# Mutating a nanobody against a fatty acid metabolism regulator

The target is the fatty acid metabolism regulator protein from Maritalea.

Target sequence: MPRPNMSAKRIPQILDAAMLVFARNGLQSARLEEVALAAGVSKATIYLYFKSKDDLIAALMKRFFEQNMDVLQHLRLTKGDFRTILTDWVDQTEEMLSENKIFVAIGLEFYSYAGRNEAARKMVHGFFVEFRCILTEMIEQALSTRGQSTAPASDIAFGLMSLFEGSNVLGALFNWDTKMYRQVQTNMGYLLDGAGL

Starting nanobody, numbered sequentially along its chain: QVQLQESGGGLVQAGGSLRLSCAKSGRTYRGLAMGWFRQAPGKEREFVAAISYSGSRTNYADSVKGRFTILRDKGMNTAYLQMNSLEPEDTAVYYCAANYLSTMTPETVKFWGQGTQVTVSS

In silico complex, binder last:
């Protein structure tokens, strides 16, 4: 049974290594021995904290989606013009992803894993339900401020969410380039223009 | 947890220059914009400058435009504030900030440094 002090250090250490190994080798093909080597610990040490490879994957997914949710909550609480906030967020995100393609790769591995693991499926589903909810709330406020009907807000939110996620999938499949990152901003602009935002 | 550590503060005569540094450390899973705020005695913390994740966009408070330059070196995880033509009114504690967005206010900054004192004497 791991000591609380060691858990605070070892769990992040193992999860960081797992993210690298899983992104590189894929969730199915990656071995716990490879994670142990990358983390600088024994395989037995991994088993002190994680009962199985699936348990490790679930913990990594939880951390990944919690961090993405933290960003979305921050956007919701940020004061200012909706279009300006969203444009800033997309620009910052795409700059980061263009330089750190590992984050897109691991995300796609998690979606695939969710197709064959019910707990993972619930986690991914819960994330996207909340993602749409947050965007809908922000869009409702923006539309209301402009004196427009808020009725289309959920559909606009889904359109934006589909654009972002579709762009990540296509970017991963076509080895991201600068042109693809500009496409997200351009298409977001068309969608927002059409919505009167 | 993201941690920010400022350095480079000190005493300088009016008209002089200083360069502040802010080292970012800790686990970072998202790209962060970096920036600087300052707080003079008896005043509210105010925005000074910000720089986007890639360094491609910068923004400055009107009071420092033309005199201050924000820079970053992502390889060193460091942001810099080059302060030229310093005035006594620039005397303050300078705080490094990091945020998910390059647009920053004291209320919306995600991560703060501990601050470094800059004193401009006449």
């Amino acid at each position: 049974m791991p000591r609380p002090n060691m858990s605070a250090k070892r769990i992040p250490q193992i999860l960081d290594a797992a993210m690298l190994v899983f992104a590189r080798n894929g969730l199915q093909s990656a071995r716990l021995e490879e994670v142990a080597l990358a983390a600088g610990v024994s395989k037995a040490t991994i088993y002190l904290y994680f009962k199985s490879k699936d348990d490790l994957i679930a913990a990594l997914m939880k951390r990944f989606f919690e961090q993405n949710m933290d960003v979305l909550q921050h956007l919701r609480l940020t004061k200012g013009d909706f279009r300006t906030i969203l444009t800033d967020w997309v620009d910052q995100t795409e700059e980061m992803l263009s330089e750190n393609k590992i984050f897109v790769a691991i995300g796609l591995e998690f979606y695939s894993y969710a197709g064959r693991n019910e707990a993972a499926r619930k986690m991914v589903h819960g994330f996207f339900v909340e993602f749409r909810c947050i965007l809908t709330e922000m869009i409702e406020q923006a539309l209301s401020t402009r004196g427009q009907s808020t009725a289309p807000a959920s559909d606009i939110a889904f359109g934006l969410m589909s654009l972002f996620e579709g762009s990540n999938v296509l970017g991963a499949l076509f080895n991201w380039d600068t042109k693809m990152y500009r496409q997200v901003q351009t298409n977001m602009g068309y969608l927002l223009d059409g919505a009167g935002l | 947890q993201v941690q920010l550590q400022e350095s480079g503060g000190g005493l300088v005569q009016a008209g002089g220059s200083l360069r502040l540094s802010c080292a970012k450390s800790g686990r970072t899973y998202r790209g962060l914009a970096m920036g600087w705020f300052r707080q003079a005695p008896g005043k509210e913390r105010e925005f000074v400058a910000a720089i986007s994740y890639s360094g491609s966009r910068t923004n400055y408070a009107d009071s420092v435009k033309g005199r201050f330059t924000i820079l970053r070196d992502k390889g060193m995880n460091t942001a810099y504030l080059q302060m030229n033509s310093l005035e006594p009114e620039d005397t303050a504690v300078y705080y490094c900030a990091a945020n998910y967005l390059s647009t920053m206010t004291p209320e919306t900054v995600k991560f703060w440094g501990q601050g470094t004192q800059v004193t401009v004497s006449s």

All structures and binding effects described here are computed predictions, not measurements.

## 1. S102G

In the nanobody's CDR3, S102 hydrogen-bonds to target D88 through both backbone and side chain. What does S102G do?

Predicted affinity falls sharply, and the starting sequence remains the baseline. The mutant has no reliable modelled placement on the target. Glycine may loosen the loop that presents its backbone to D88.

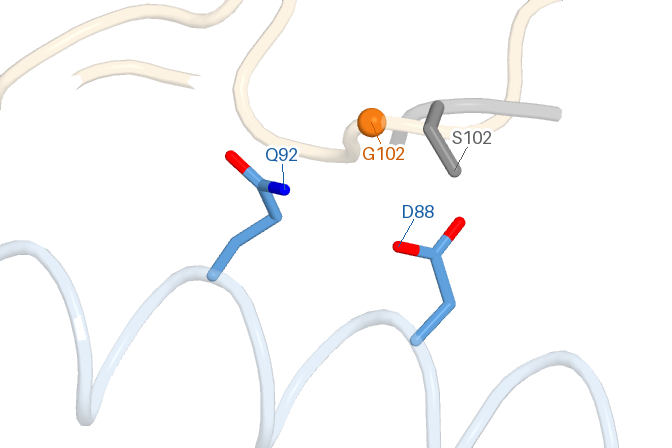
S102G near target D88 and Q92, with the old side chain gray, the new residue orange and target residues blue. Here and below, any dashes link polar atoms that lie close in one sampled model; the discussion ignores those that don't recur across predictions.

## 2. R30F/T108N

In CDR1, R30 hydrogen-bonds to target N68 and T93 and lies against V71 and M96. The backbone of CDR3's T108 bonds to target H74. How does R30F/T108N fare?

The pair is predicted to boost binding and becomes the baseline. F30 rests on target Q67, V71 and M96, N108 keeps the backbone bond, and nanobody S52 and R57 gain contacts with target E95. A phenyl ring plausibly suits this partly nonpolar patch, though neither mutation is tested alone.

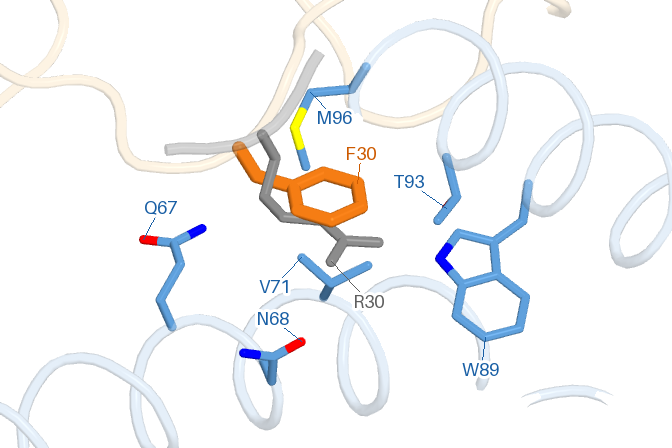
R30F among target Q67, N68, V71, T93 and M96.

## 3. L32D/L101N/S102D

CDR1's L32 grazes target Q92. In CDR3, L101 nestles against target L75, T78, D88 and W89, while S102 bonds to D88. What follows from L32D/L101N/S102D?

Predicted affinity falls far below the baseline. The nanobody sits differently, with its N101 against target Q67 and neither new aspartate making a lasting contact. Losing leucine's hydrophobic surface and placing a negative charge beside D88 could both contribute.

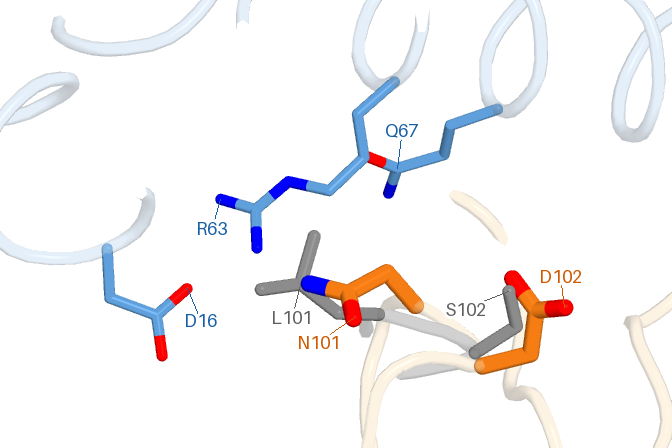
L101N and S102D, with the two nanobodies superimposed and target D16, R63 and Q67 drawn.

## 4. A33H/S102Y

A33 in CDR1 only brushes target Q92, and nanobody S102 bonds to target D88. What happens when A33H/S102Y puts rings at both sites?

The mutations are predicted to diminish binding greatly and are dropped. No dependable arrangement of the complex emerges. Crowding is possible, but there are no contacts to confirm it.

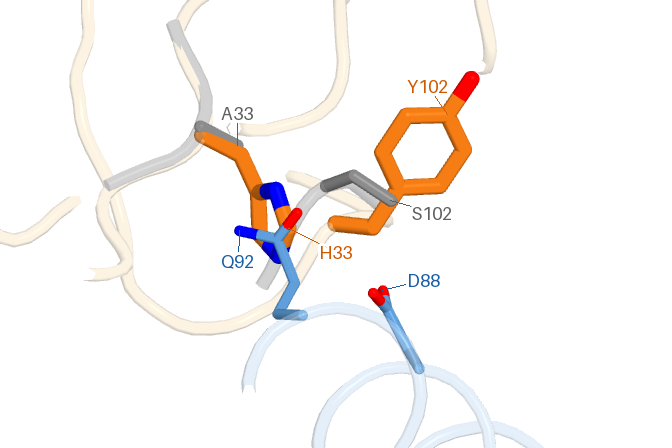
A33H and S102Y, overlaid on the baseline beside target D88 and Q92.

## 5. G31D/S52K/L101E

CDR1's G31 skims target Q92 and M96, CDR2's S52 hydrogen-bonds to target E95, and CDR3's L101 covers the patch around target L75 and W89. How does G31D/S52K/L101E compare with the baseline?

Predicted affinity falls steeply, so the baseline stands. The mutant cannot be placed with confidence. Glutamate seems poorly suited to a largely nonpolar patch bordered by acidic target D88, although any of the three mutations could be responsible.

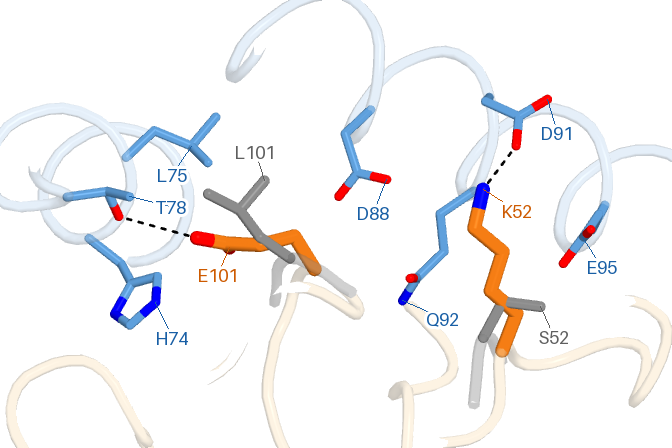
L101E and S52K with target L75, T78, D88 and E95.

## 6. N99Q/S102Y

In CDR3, N99 hydrogen-bonds to target H74, and S102 to target D88. What is the effect of N99Q/S102Y?

A large fall in predicted affinity rules out this pair. Q99 has no stable partner, and Y102 scarcely reaches D88. The nanobody shifts, losing its Y53 bonds to target Q92 and N100 and its K74 salt bridge to target E99. The larger side chains may unseat CDR3 and disturb the other loops in turn.

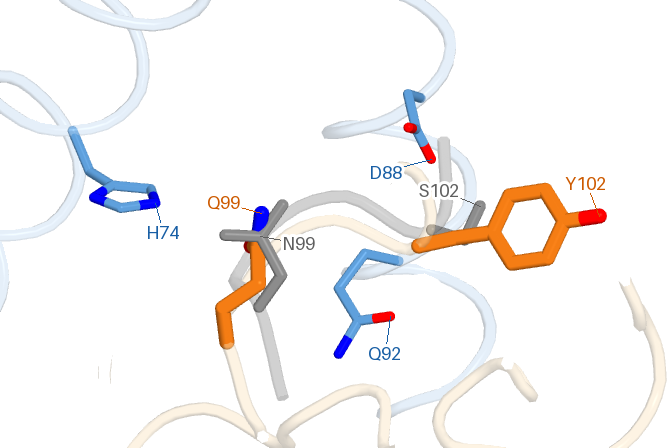
N99Q and S102Y near target H74, D88 and Q92.

## 7. Y53H

CDR2's Y53 lies against target E95 and M96, hydrogen-bonds to N100, and makes a backbone bond with Q92. What does the smaller ring of Y53H change?

It is predicted to diminish binding, so tyrosine stays. H53 retains the contacts with target Q92 and M96 and bonds to E99, but gives up E95 and N100. Histidine probably covers too little of this surface.

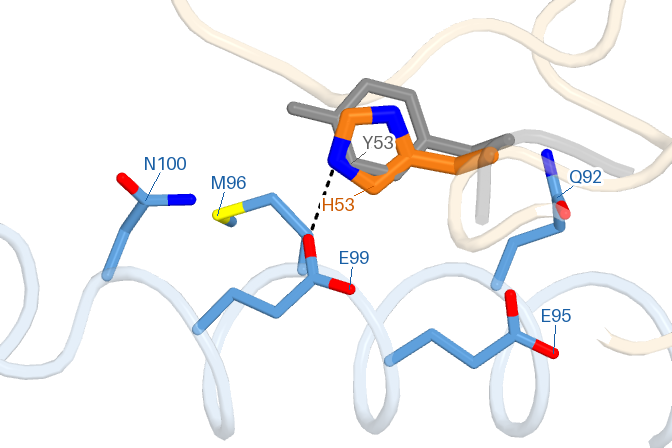
Y53H beside target E95, M96, E99 and N100.

## 8. Y29F

Y29 in CDR1 hydrogen-bonds to target R63 and leans on R63 and Q67. What comes of removing its hydroxyl with Y29F?

Predicted affinity falls, leaving the baseline unchanged. F29 contacts target M19, F64, Q67 and F103, but the R63 bond disappears. Nanobody S52 also loses target E95, and Y53 trades its bond to target N100 for one to E99. The added nonpolar contact apparently fails to compensate.

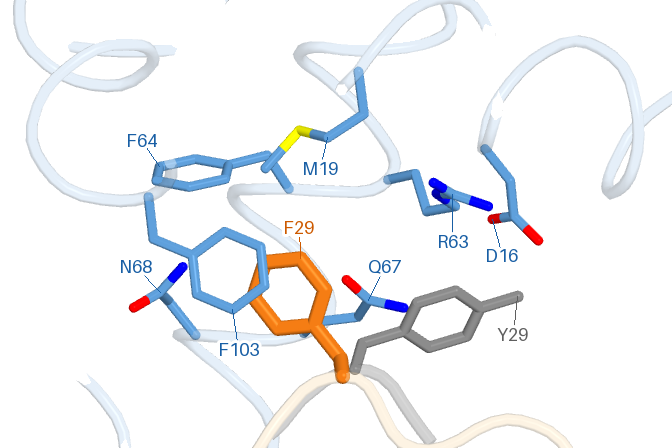
Y29F among target M19, R63, F64, Q67 and F103.

## 9. V109F

CDR3's V109 makes only glancing contact with target H74. How does the bulkier V109F perform?

This mutation is predicted to diminish binding and is not kept. F109 finds no lasting target contact. Some contacts form elsewhere, but nanobody Y53 loses its bonds to target Q92 and N100, and nanobody K74 its salt bridge. The effect seems indirect, perhaps acting through loop shape.

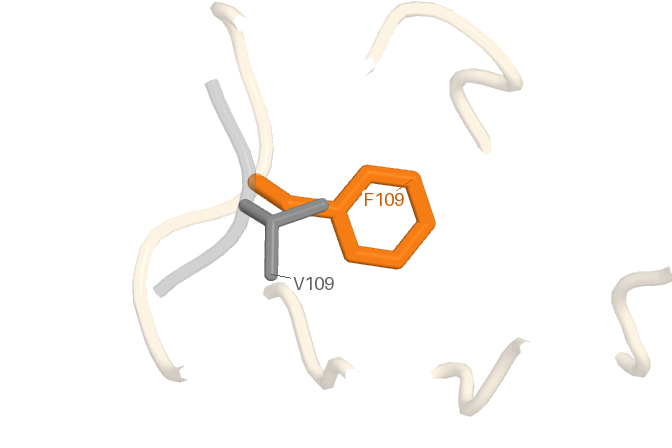
V109F, with no target residue near enough to draw.

## 10. S102L

Nanobody S102 still holds target D88 through backbone and hydroxyl. What does S102L bring?

Predicted affinity rises, and S102L joins R30F/T108N in the baseline. L102 keeps the backbone bond, so the hydroxyl is dispensable. Nanobody Y53 and framework M76 now rest against target E99, while framework K74 loses its salt bridge there. Leucine may steady the loop better than glycine, without aspartate's charge or tyrosine's large ring.

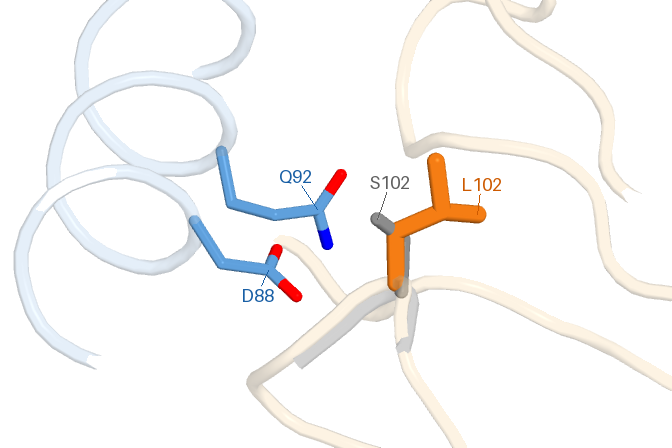
S102L beside target D88 and Q92.

## 11. F30Y/L32Q/L101M

Nanobody F30 now touches target Q67, N68 and V71. Its L32 grazes target Q92, and its L101 meets target L75, T78, D88 and W89. Where does F30Y/L32Q/L101M lead?

Predicted affinity falls sharply, and none of the three is retained. Y30 bonds to N68, Q32 still grazes Q92, and M101 keeps leucine's partners while adding target I85. These local contacts do not explain the result. Elsewhere, the loss of bonds from nanobody S52 and Y53 to target E95 may contribute.

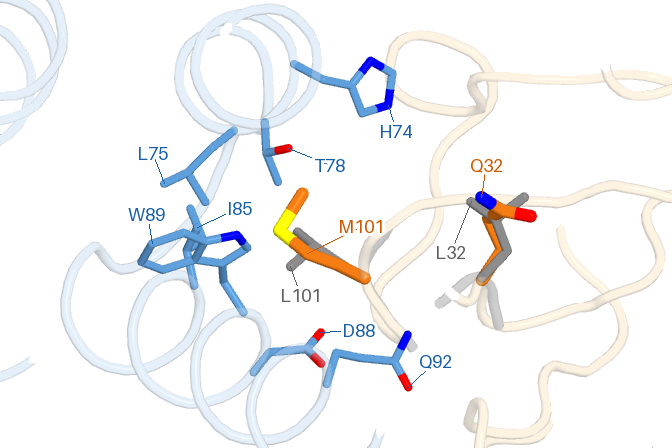
L101M and L32Q with target L75, I85, W89 and Q92.

## 12. G31P/R57P

Nanobody G31 lightly touches target Q92 and M96. CDR2's R57 forms salt bridges with target D91 and E95 and hydrogen-bonds to Q92. What does G31P/R57P do?

The prolines are predicted to diminish binding severely, and the baseline holds. No trustworthy bound orientation is found. Proline cannot replace arginine's charge, and its constrained backbone may distort either loop.

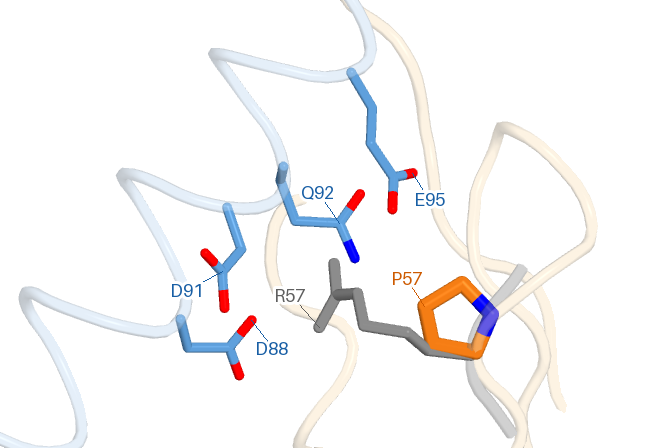
R57P near target D88, D91, Q92 and E95.

## 13. S56G/R57G/Y100W

In CDR2, S56 bonds to target E95, while R57 engages target D91, Q92 and E95. CDR3's Y100 lies on target V71 and H74 and bonds to D70 and Q92. How does S56G/R57G/Y100W fare?

Predicted affinity falls, so this mutant is set aside. In a different binding orientation, neither glycine holds the target, and W100 meets target Q92, E95 and M96 and bonds to E99. Removing CDR2's polar side chains may free the nanobody to move, though tryptophan's bulk could also drive it.

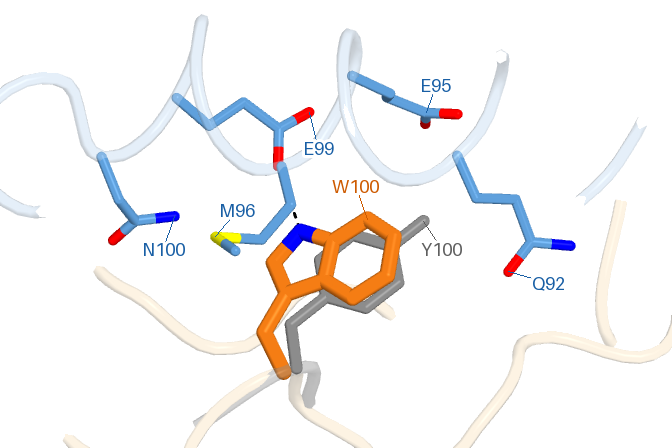
Y100W, with the two nanobodies superimposed and target Q92, E95, M96 and E99 drawn.

## 14. S54R/Y100I/K110M

CDR2's S54 bonds to target E95, and CDR3's Y100 contacts target D70, V71, H74 and Q92. Also in CDR3, K110 forms a salt bridge with D70 and leans on H74. What results from S54R/Y100I/K110M?

Together they are predicted to boost binding, and all enter the baseline. R54 keeps the backbone bond to E95, extends along target E99 and bonds to S98. I100 fits against target V71, H74 and L75, and M110 against D70, V71 and H74. Arginine likely suits its acidic surroundings, and nonpolar side chains the V71 patch, enough to offset lost salt bridges to target D70 and D91. Their separate contributions are unknown.

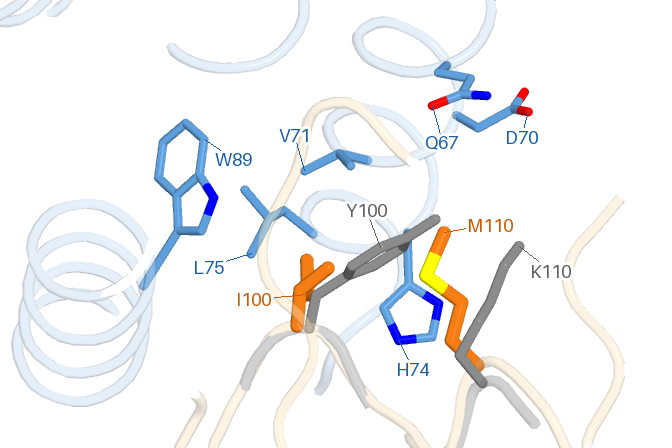
Y100I and K110M around target D70, V71, H74 and L75.

## 15. Y53K

Nanobody Y53 now covers target E95, M96 and E99, with backbone bonds to Q92 and E95 and a hydrogen bond to N100. What does the positive charge of Y53K do here?

Predicted affinity falls a long way, so tyrosine is retained. K53 forms a salt bridge with E99 and keeps the E95 backbone bond, but loses the ring's packing and the Q92 and N100 bonds. As with histidine, a polar link to E99 seems a poor substitute for tyrosine's broad contact.

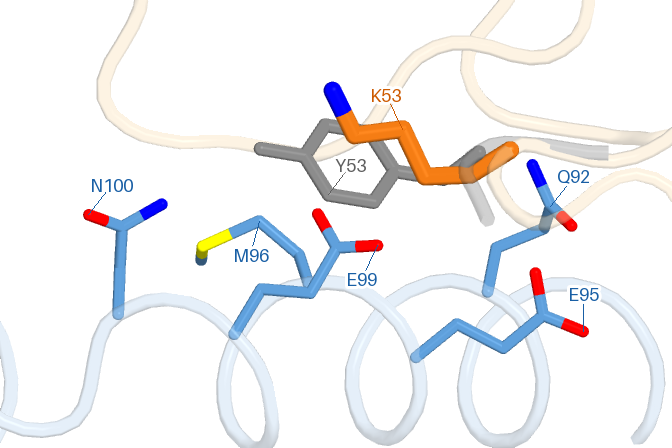
Y53K beside target E95, M96, E99 and N100.

## What the predictions favor

The best design carries R30F/S54R/Y100I/S102L/T108N/K110M, with a confidently modelled interface and predicted affinity far above that of the starting nanobody.

Final sequence: QVQLQESGGGLVQAGGSLRLSCAKSGRTYFGLAMGWFRQAPGKEREFVAAISYRGSRTNYADSVKGRFTILRDKGMNTAYLQMNSLEPEDTAVYYCAANILLTMTPENVMFWGQGTQVTVSS

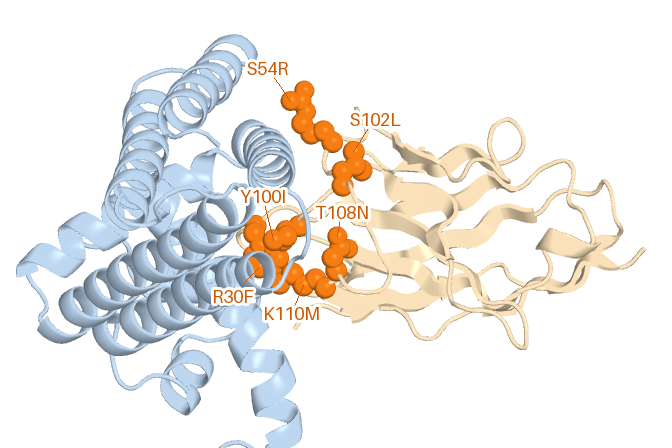
The final complex, with the target pale blue, the nanobody pale orange and the mutated side chains as orange spheres.

In CDR1, the predictions favor tyrosine at 29, bonding to target R63, and phenylalanine at 30, against target Q67 and V71. In CDR2, they favor tyrosine at 53 over target E95, M96 and E99, with the nanobody's S52, R54, S56 and R57 supplying hydrogen bonds and positive charge around E95.

In CDR3, they favor nonpolar I100 and M110 facing target V71 and H74, L101 against target W89, and leucine at 102, whose backbone joins nanobody T103 in holding target D88. Of these preferences, only those at 29, 53 and 102 rest on single mutations.

The predictions argue against glycine at nanobody position 102, histidine or lysine at 53, and phenylalanine at 29 or 109. More tentatively, the combined mutants caution against polar or acidic residues at 101, aspartate or tyrosine at 102, and removing arginine at 57.